Biochemist: What surface does this minibinder cover on its target, a DUF5376 family protein from Eikenella?

Target sequence: MKLIYAYWFNPGYNQHEPICLSYEANERNLPSEPDHTTDFEEERILAALLGNSDSLYSAPFAKDKLNNPSVKRQLISTEGWDAEIVGDEVQMRFAFASEDPEDEDYQPILFLPRKEVAYAMEKWLAFLQRDIDPNYSEIIDTKEAYR

Starting binder: LEEKIEELREMLDELIEMVEEVFFEVEEGVLEEYKKRVREAMAELIEKAGKNLGEDDEELQNVVFAFYRLKGLFTYALRDGKPELYFKRFLEKL

Folding the sequences together gives this model.
Amino acid sequence: MKLIYAYWFNPGYNQHEPICLSYEANERNLPSEPDHTTDFEEERILAALLGNSDSLYSAPFAKDKLNNPSVKRQLISTEGWDAEIVGDEVQMRFAFASEDPEDEDYQPILFLPRKEVAYAMEKWLAFLQRDIDPNYSEIIDTKEAYR
Amino acid sequence: LEEKIEELREMLDELIEMVEEVFFEVEEGVLEEYKKRVREAMAELIEKAGKNLGEDDEELQNVVFAFYRLKGLFTYALRDGKPELYFKRFLEKL
């Protein structure tokens, strides 16, 4: 999976702040912050999870649990995403979607490789701890987690 | 310990007041039902966590995730214009 960590100008707060985008969504010129779409692509879902993760609690918590091999099952849910570590996977669903396939607002569970989520989260926490620099960005390739 | 639980109850009361601000389009009777159900469900989670502090990380985690999700309910219900549907899903998954 490929992600972009960057800074965007938030006109609501009249300041720059961190943003995580999927590499593919950035090419499509989508909104500057990840959105909770019906699109179940792994990159977009991972970007959404990271975008909901702050440097004070949620990102440090998730990073520590993802990197602990003794942790076989752990909720790392955010305000908009049901997310759970289950063995070597992170299982995700939009928090306000139905789990019943017969409902119109049904969404299936998406499975992300745990090692790749751990890698992306570690890099995201490090990015959140940087001084703001509107000219700085990082491209994150989560396949590097296997090196 | 008791001080931490009281802090959580105060946070809950504050967030319950936000229900009216977020769901101002909803009928008054439905709104009061939403407030009651959120209060009851969250208070139960807080009570369980208070009884098991230091022994059961899962109960504390449940409270933390429930507060994140309540914040998410406000954000996404407003973004998508689906307050009743998202409120229903919130309570189903709580």

Structural biologist: Binder helices 3 and 4 lie across a patch made largely of loops, with some strand and helix. It includes the target's aromatic Y57, F61, F94 and F96 and acidic E79, D82, D103 and D105. Every structure and outcome here comes from a computer prediction, not a measurement.

Biochemist: Our working design is the starting sequence. What do R79F in helix 3 and Y86T in helix 4 do together?

Structural biologist: The variant is a much poorer predicted binder. Y86 rests against the target's F94 and F96, while R79 only grazes F94. The mutant cannot be placed reliably. Losing tyrosine's ring may matter, but the mutations' effects are inseparable.

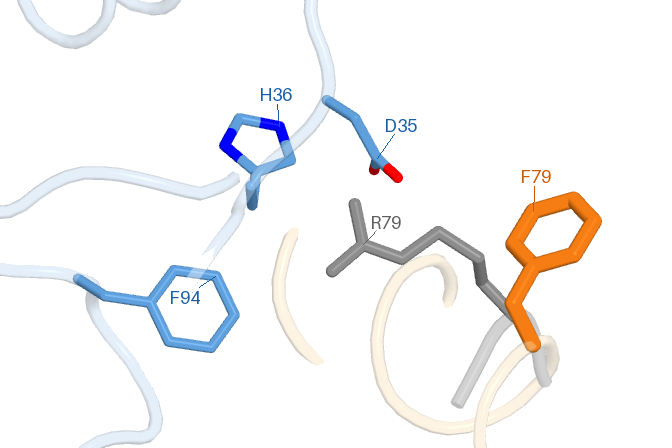
R79F overlaid on the earlier pose near target D35, H36 and F94, with the old side chain gray, the new orange and target residues blue. Each close-up shows one of several predicted models, with close polar atoms joined by dashes; the discussion ignores those that don't recur across predictions.

Biochemist: What about R89S in helix 4?

Structural biologist: It is predicted to bind far worse, with no dependable pose. R89 lies along the target's F96 and S98 and forms salt bridges with D103 and D105. Serine presumably lacks both the reach and the charge.

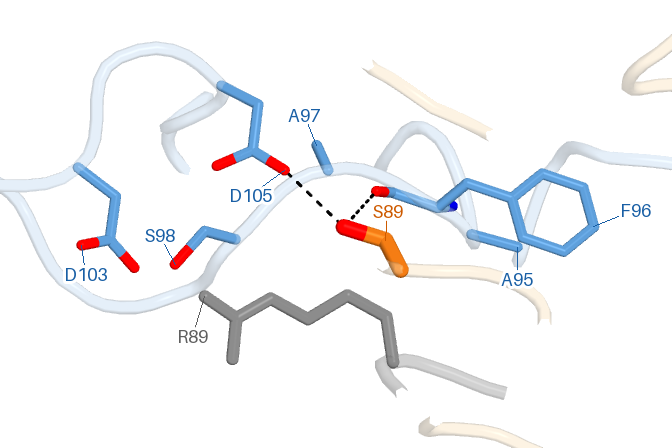
R89S with target F96, S98, D103 and D105.

Biochemist: And Y86W?

Structural biologist: That is expected to reduce affinity sharply. Tryptophan is still aromatic, but its larger ring system may not fit where tyrosine meets the target's F94 and F96. The mutant's placement is too uncertain to tell.

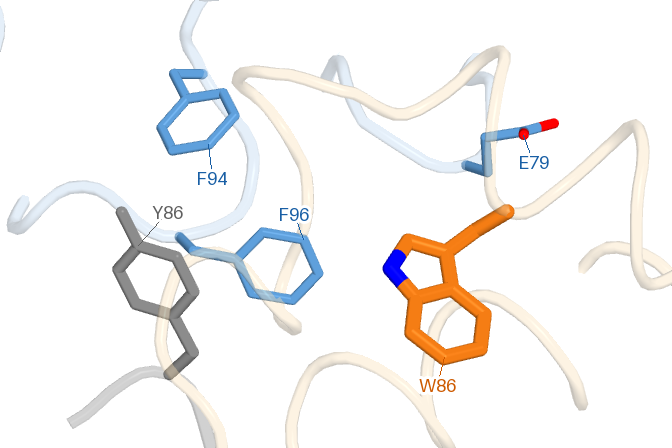
Y86W laid onto the earlier pose, beside target E79, F94 and F96.

Biochemist: How does D80L in helix 3 fare?

Structural biologist: It is expected to be a much weaker binder, and its position on the target is unresolved. D80 merely brushes the target's F94, so the contacts don't explain such a loss.

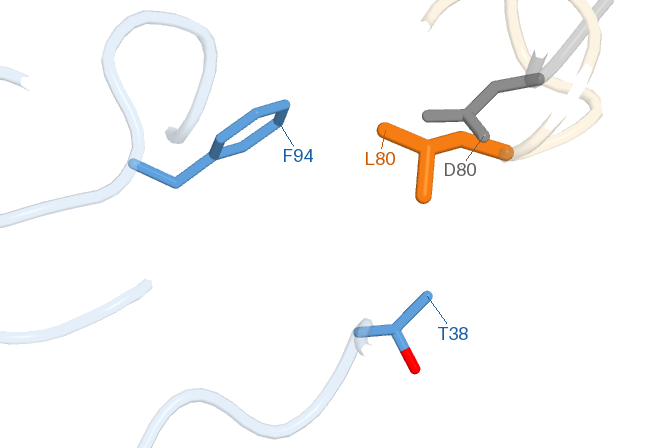
D80L near target T38 and F94.

Biochemist: Next is F65W, also in helix 3.

Structural biologist: It is predicted to bind about equally well, so F65 stays. Phenylalanine sits against the target's L75, I76 and S77, whereas tryptophan just skims S77. That packing may therefore have some latitude.

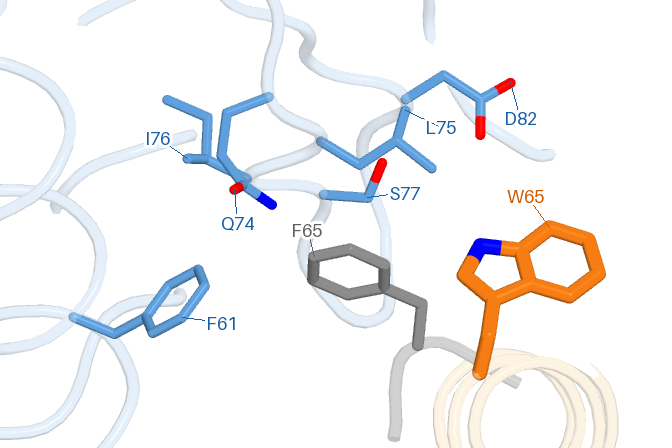
F65W with target F61, L75, I76 and S77.

Biochemist: Back at position 80, what does D80N do?

Structural biologist: It is a far poorer predicted binder, without a trustworthy pose. Asparagine keeps aspartate's size but, like leucine, removes its charge. The charge may matter, though D80's faint contact with target F94 doesn't show why.

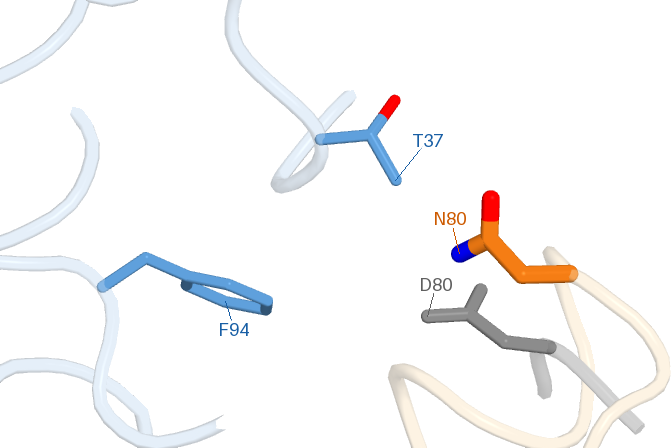
D80N near target T37 and F94.

Biochemist: Suppose we pair L73H in helix 3 with R89K.

Structural biologist: The pair is predicted to bind much worse, and no convincing complex emerges. Both original residues lean on the target's F96. Histidine is more polar than leucine, and lysine keeps the charge but lacks arginine's flat, branched tip for engaging D103 and D105. Either could be responsible.

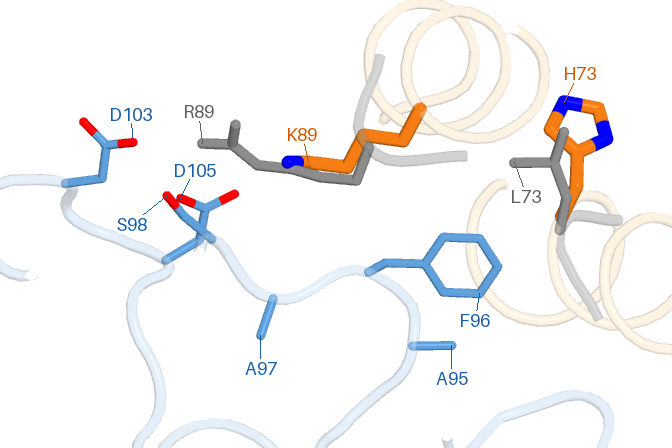
L73H and R89K around target F96, S98, D103 and D105.

Biochemist: And Y86L with R89Q?

Structural biologist: Together they are expected to reduce affinity greatly, leaving the binding mode uncertain. They remove the ring beside target F94 and F96 and the charge facing D103 and D105. This round can't apportion the loss.

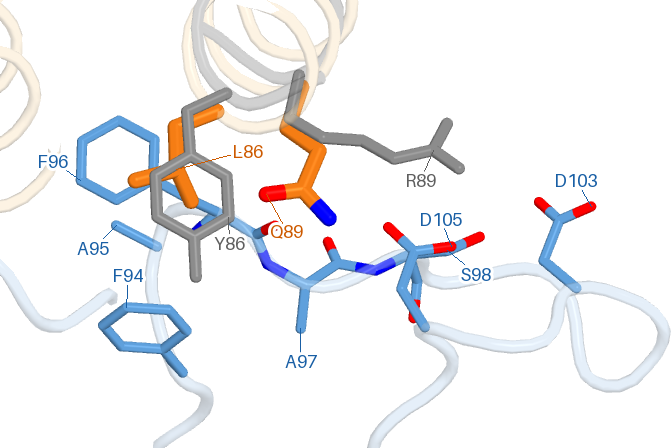
Y86L and R89Q laid onto the earlier pose, near target F94, F96, D103 and D105.

Biochemist: What happens with L85Y in helix 4?

Structural biologist: It is expected to be a weaker binder, though the drop is smaller. L85 nestles against the target's D105. Tyrosine might crowd that spot, but there is no reliable pose to check.

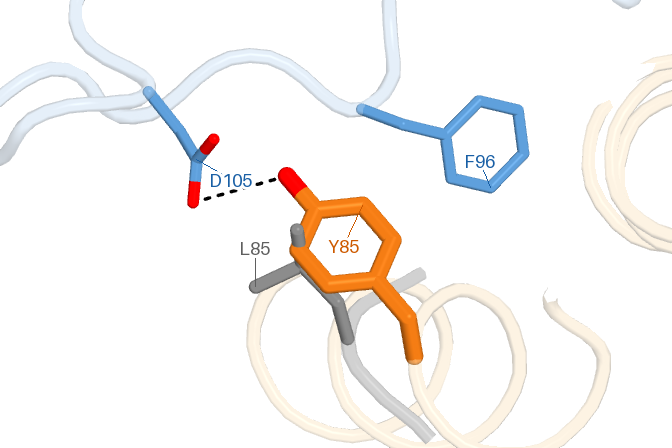
L85Y beside target F96 and D105.

Biochemist: And K93D, near the end of that helix?

Structural biologist: It is predicted to bind worse. K93 forms a salt bridge with target D82, hydrogen bonds to the backbone of A95 and A97, and packs against A95. Aspartate gives these up and puts a negative charge near D82, probably causing repulsion. A new hydrogen bond from binder Y68 to target D54 doesn't compensate.

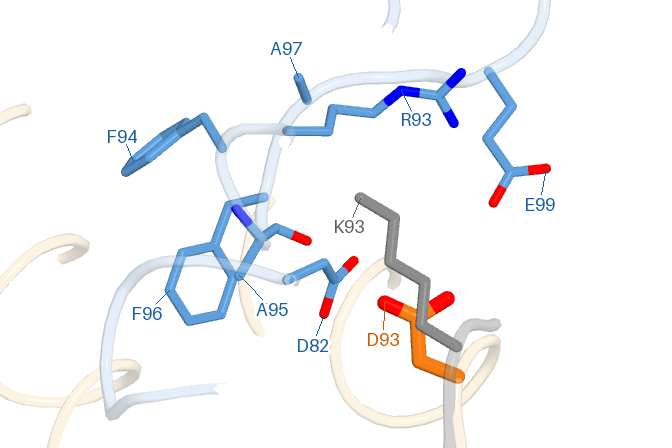
K93D with target D82, A95 and A97.

Biochemist: How about Y76V and D80E, both in helix 3?

Structural biologist: That variant is a much poorer predicted binder and cannot be positioned with confidence. Y76 hydrogen bonds to target N52 and covers G80, F94 and F96. Valine has neither the hydroxyl nor the reach, but lengthening the binder's D80 could contribute too.

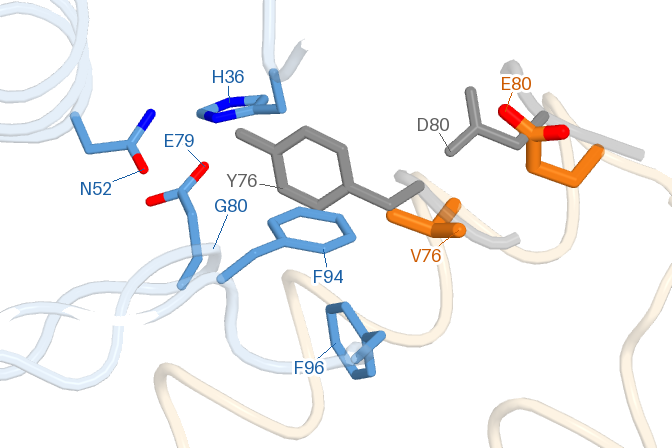
Y76V and D80E laid onto the earlier pose, near target N52, G80, F94 and F96.

Biochemist: What does M11E in helix 1 do?

Structural biologist: It is expected to enhance affinity, and joins the working design. Neither side chain consistently touches the target. Elsewhere, binder Y68 gains packing against target T78, while binder K71 loses its salt bridge to E79. These shifts don't clearly explain the gain.

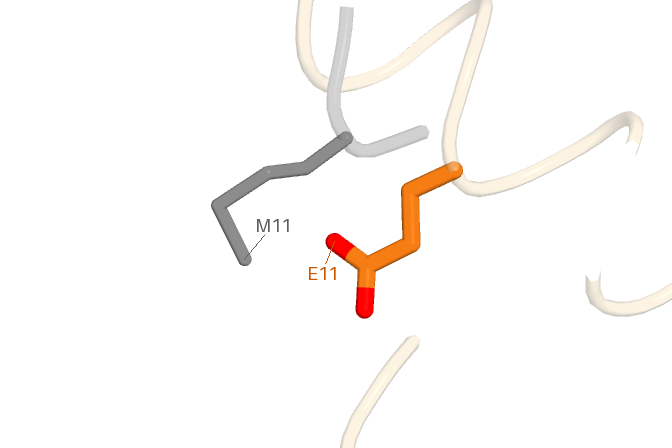
M11E, with no target residue close enough to draw.

Biochemist: On that background, what about R69T in helix 3?

Structural biologist: It is expected to be a far weaker binder, with no credible pose. R69 pairs with target D82, hydrogen bonds to the backbone of T78 and E79, and lies against A95 and F96. Short, neutral threonine probably cannot span that network.

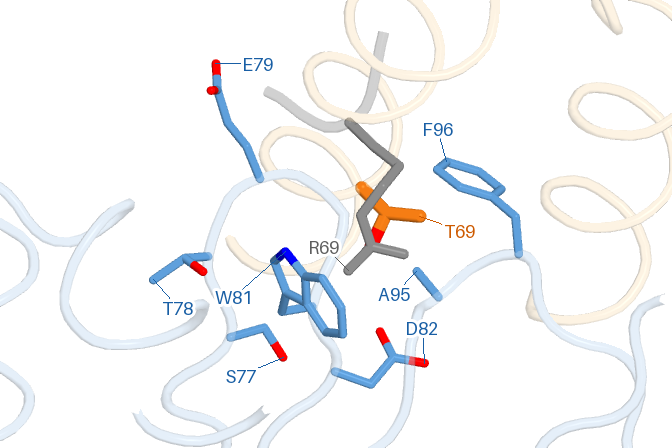
R69T with target T78, E79, D82, A95 and F96.

Biochemist: And Y86M?

Structural biologist: It is predicted to bind much worse. Methionine keeps contact with target F96 but loses F94, suggesting that a flexible chain cannot replace the ring. Binder V64 and Y68 gain packing against target Y57, and R79 a salt bridge to E33, without offsetting the loss.

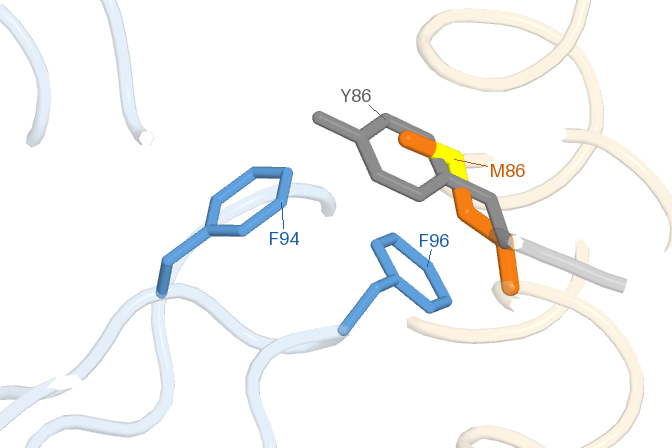
Y86M beside target F94 and F96.

Biochemist: Now take Y76L with K93W.

Structural biologist: The combination is expected to reduce affinity severely, and the pose is unreliable. It removes the ring lying on target G80, F94 and F96, plus the amine that engages D82 and the backbone of A95 and A97. Neither mutation can be singled out.

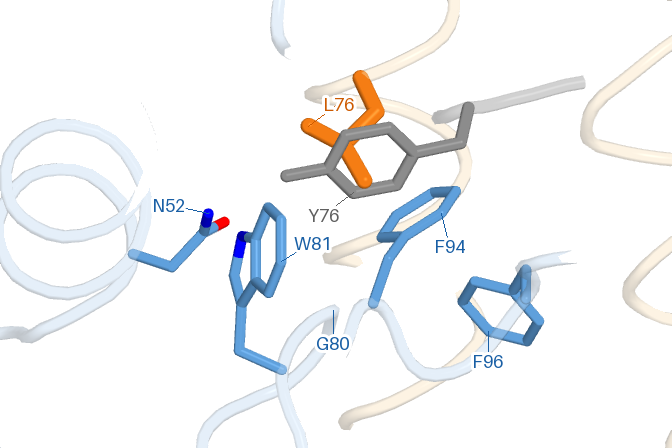
Y76L near target N52, G80, F94 and F96.

Biochemist: What about N62R and A77G in helix 3?

Structural biologist: This variant is a better predicted binder, so both enter the working design. Neither position makes lasting target contact, before or after. Binder Y76 gains packing and a hydrogen bond with target E33, and R79 gains a salt bridge to E33. Meanwhile R79 leaves target H36, and R69 loses its backbone hydrogen bond to T78. The effect seems indirect and can't be assigned to either mutation.

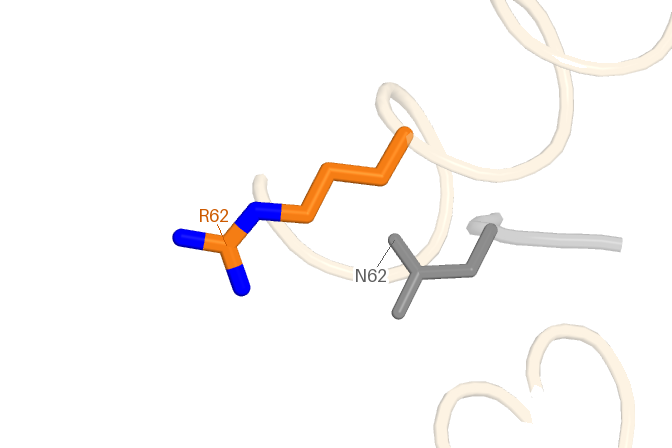
N62R, with no target residue near enough to show.

Biochemist: And V30E in helix 2?

Structural biologist: It is expected to be a much stronger binder and is carried forward. Position 30 has no persistent target contact either way, but binder K51 now meets target Y57, L53 meets F61, and D56 forms a salt bridge with K65. Binder Y68, R69 and Y76 lose packing against E79, A95 and F96, respectively. The broader footprint may help, though how glutamate produces it is unclear.

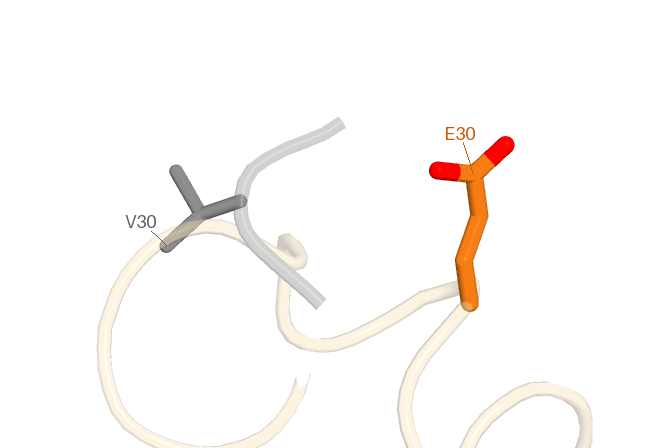
V30E with the old binder laid onto the new pose and no target residue close enough to draw.

Biochemist: What does Y86F do here?

Structural biologist: Predicted affinity is essentially unchanged, so Y86 stays. Phenylalanine lies against target F94 and F96 just as tyrosine does. Given the losses with tryptophan and methionine, a six-membered aromatic ring seems to matter, while the hydroxyl looks dispensable.

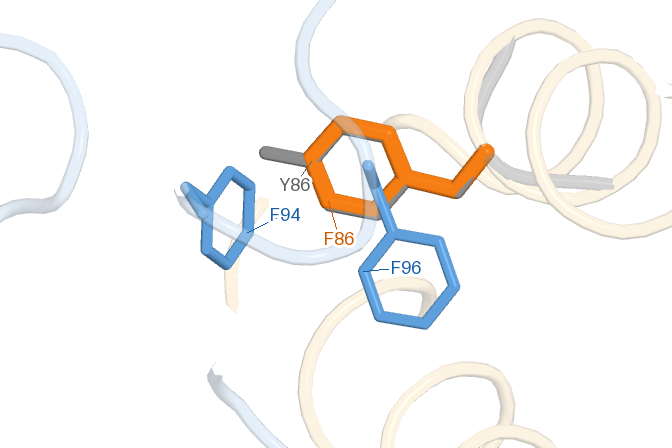
Y86F beside target F94 and F96.

Biochemist: Which design is best overall?

Structural biologist: The one carrying M11E, V30E, N62R and A77G. It has a confidently modelled interface and is predicted to bind far better than the start.

Final sequence: LEEKIEELREELDELIEMVEEVFFEVEEGELEEYKKRVREAMAELIEKAGKNLGEDDEELQRVVFAFYRLKGLFTYGLRDGKPELYFKRFLEKL

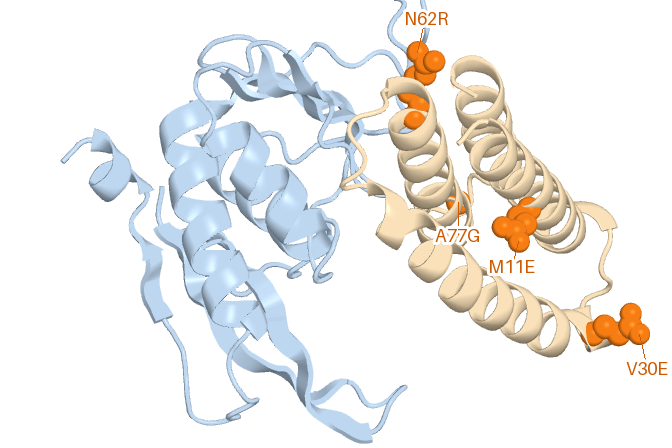
The whole final complex, with the target pale blue, the binder pale orange and the changed side chains as orange spheres.

Biochemist: So what does this target want from a binder?

Structural biologist: The predictions favor hydrophobic cover for target F94 and F96, flanked by long, positive side chains. On the binder, that means tyrosine or phenylalanine at 86, arginine at 89 facing D103 and D105, and R69 and K93 facing D82. L73 and Y76 also cover this aromatic patch, though they were only changed in pairs. Position 65 accepts phenylalanine or tryptophan.

The best model extends the interface with binder K51, L53 and D56 against target Y57, F61 and K65, and with Y76 and R79 against E33. All the retained mutations lie outside direct contact, so such positions deserve exploring.

The predictions argue against short, neutral residues at binder 69 or 89, an acid at 93, tyrosine at 85, and tryptophan or methionine at 86. They also favor keeping aspartate at 80, however little it touches the target.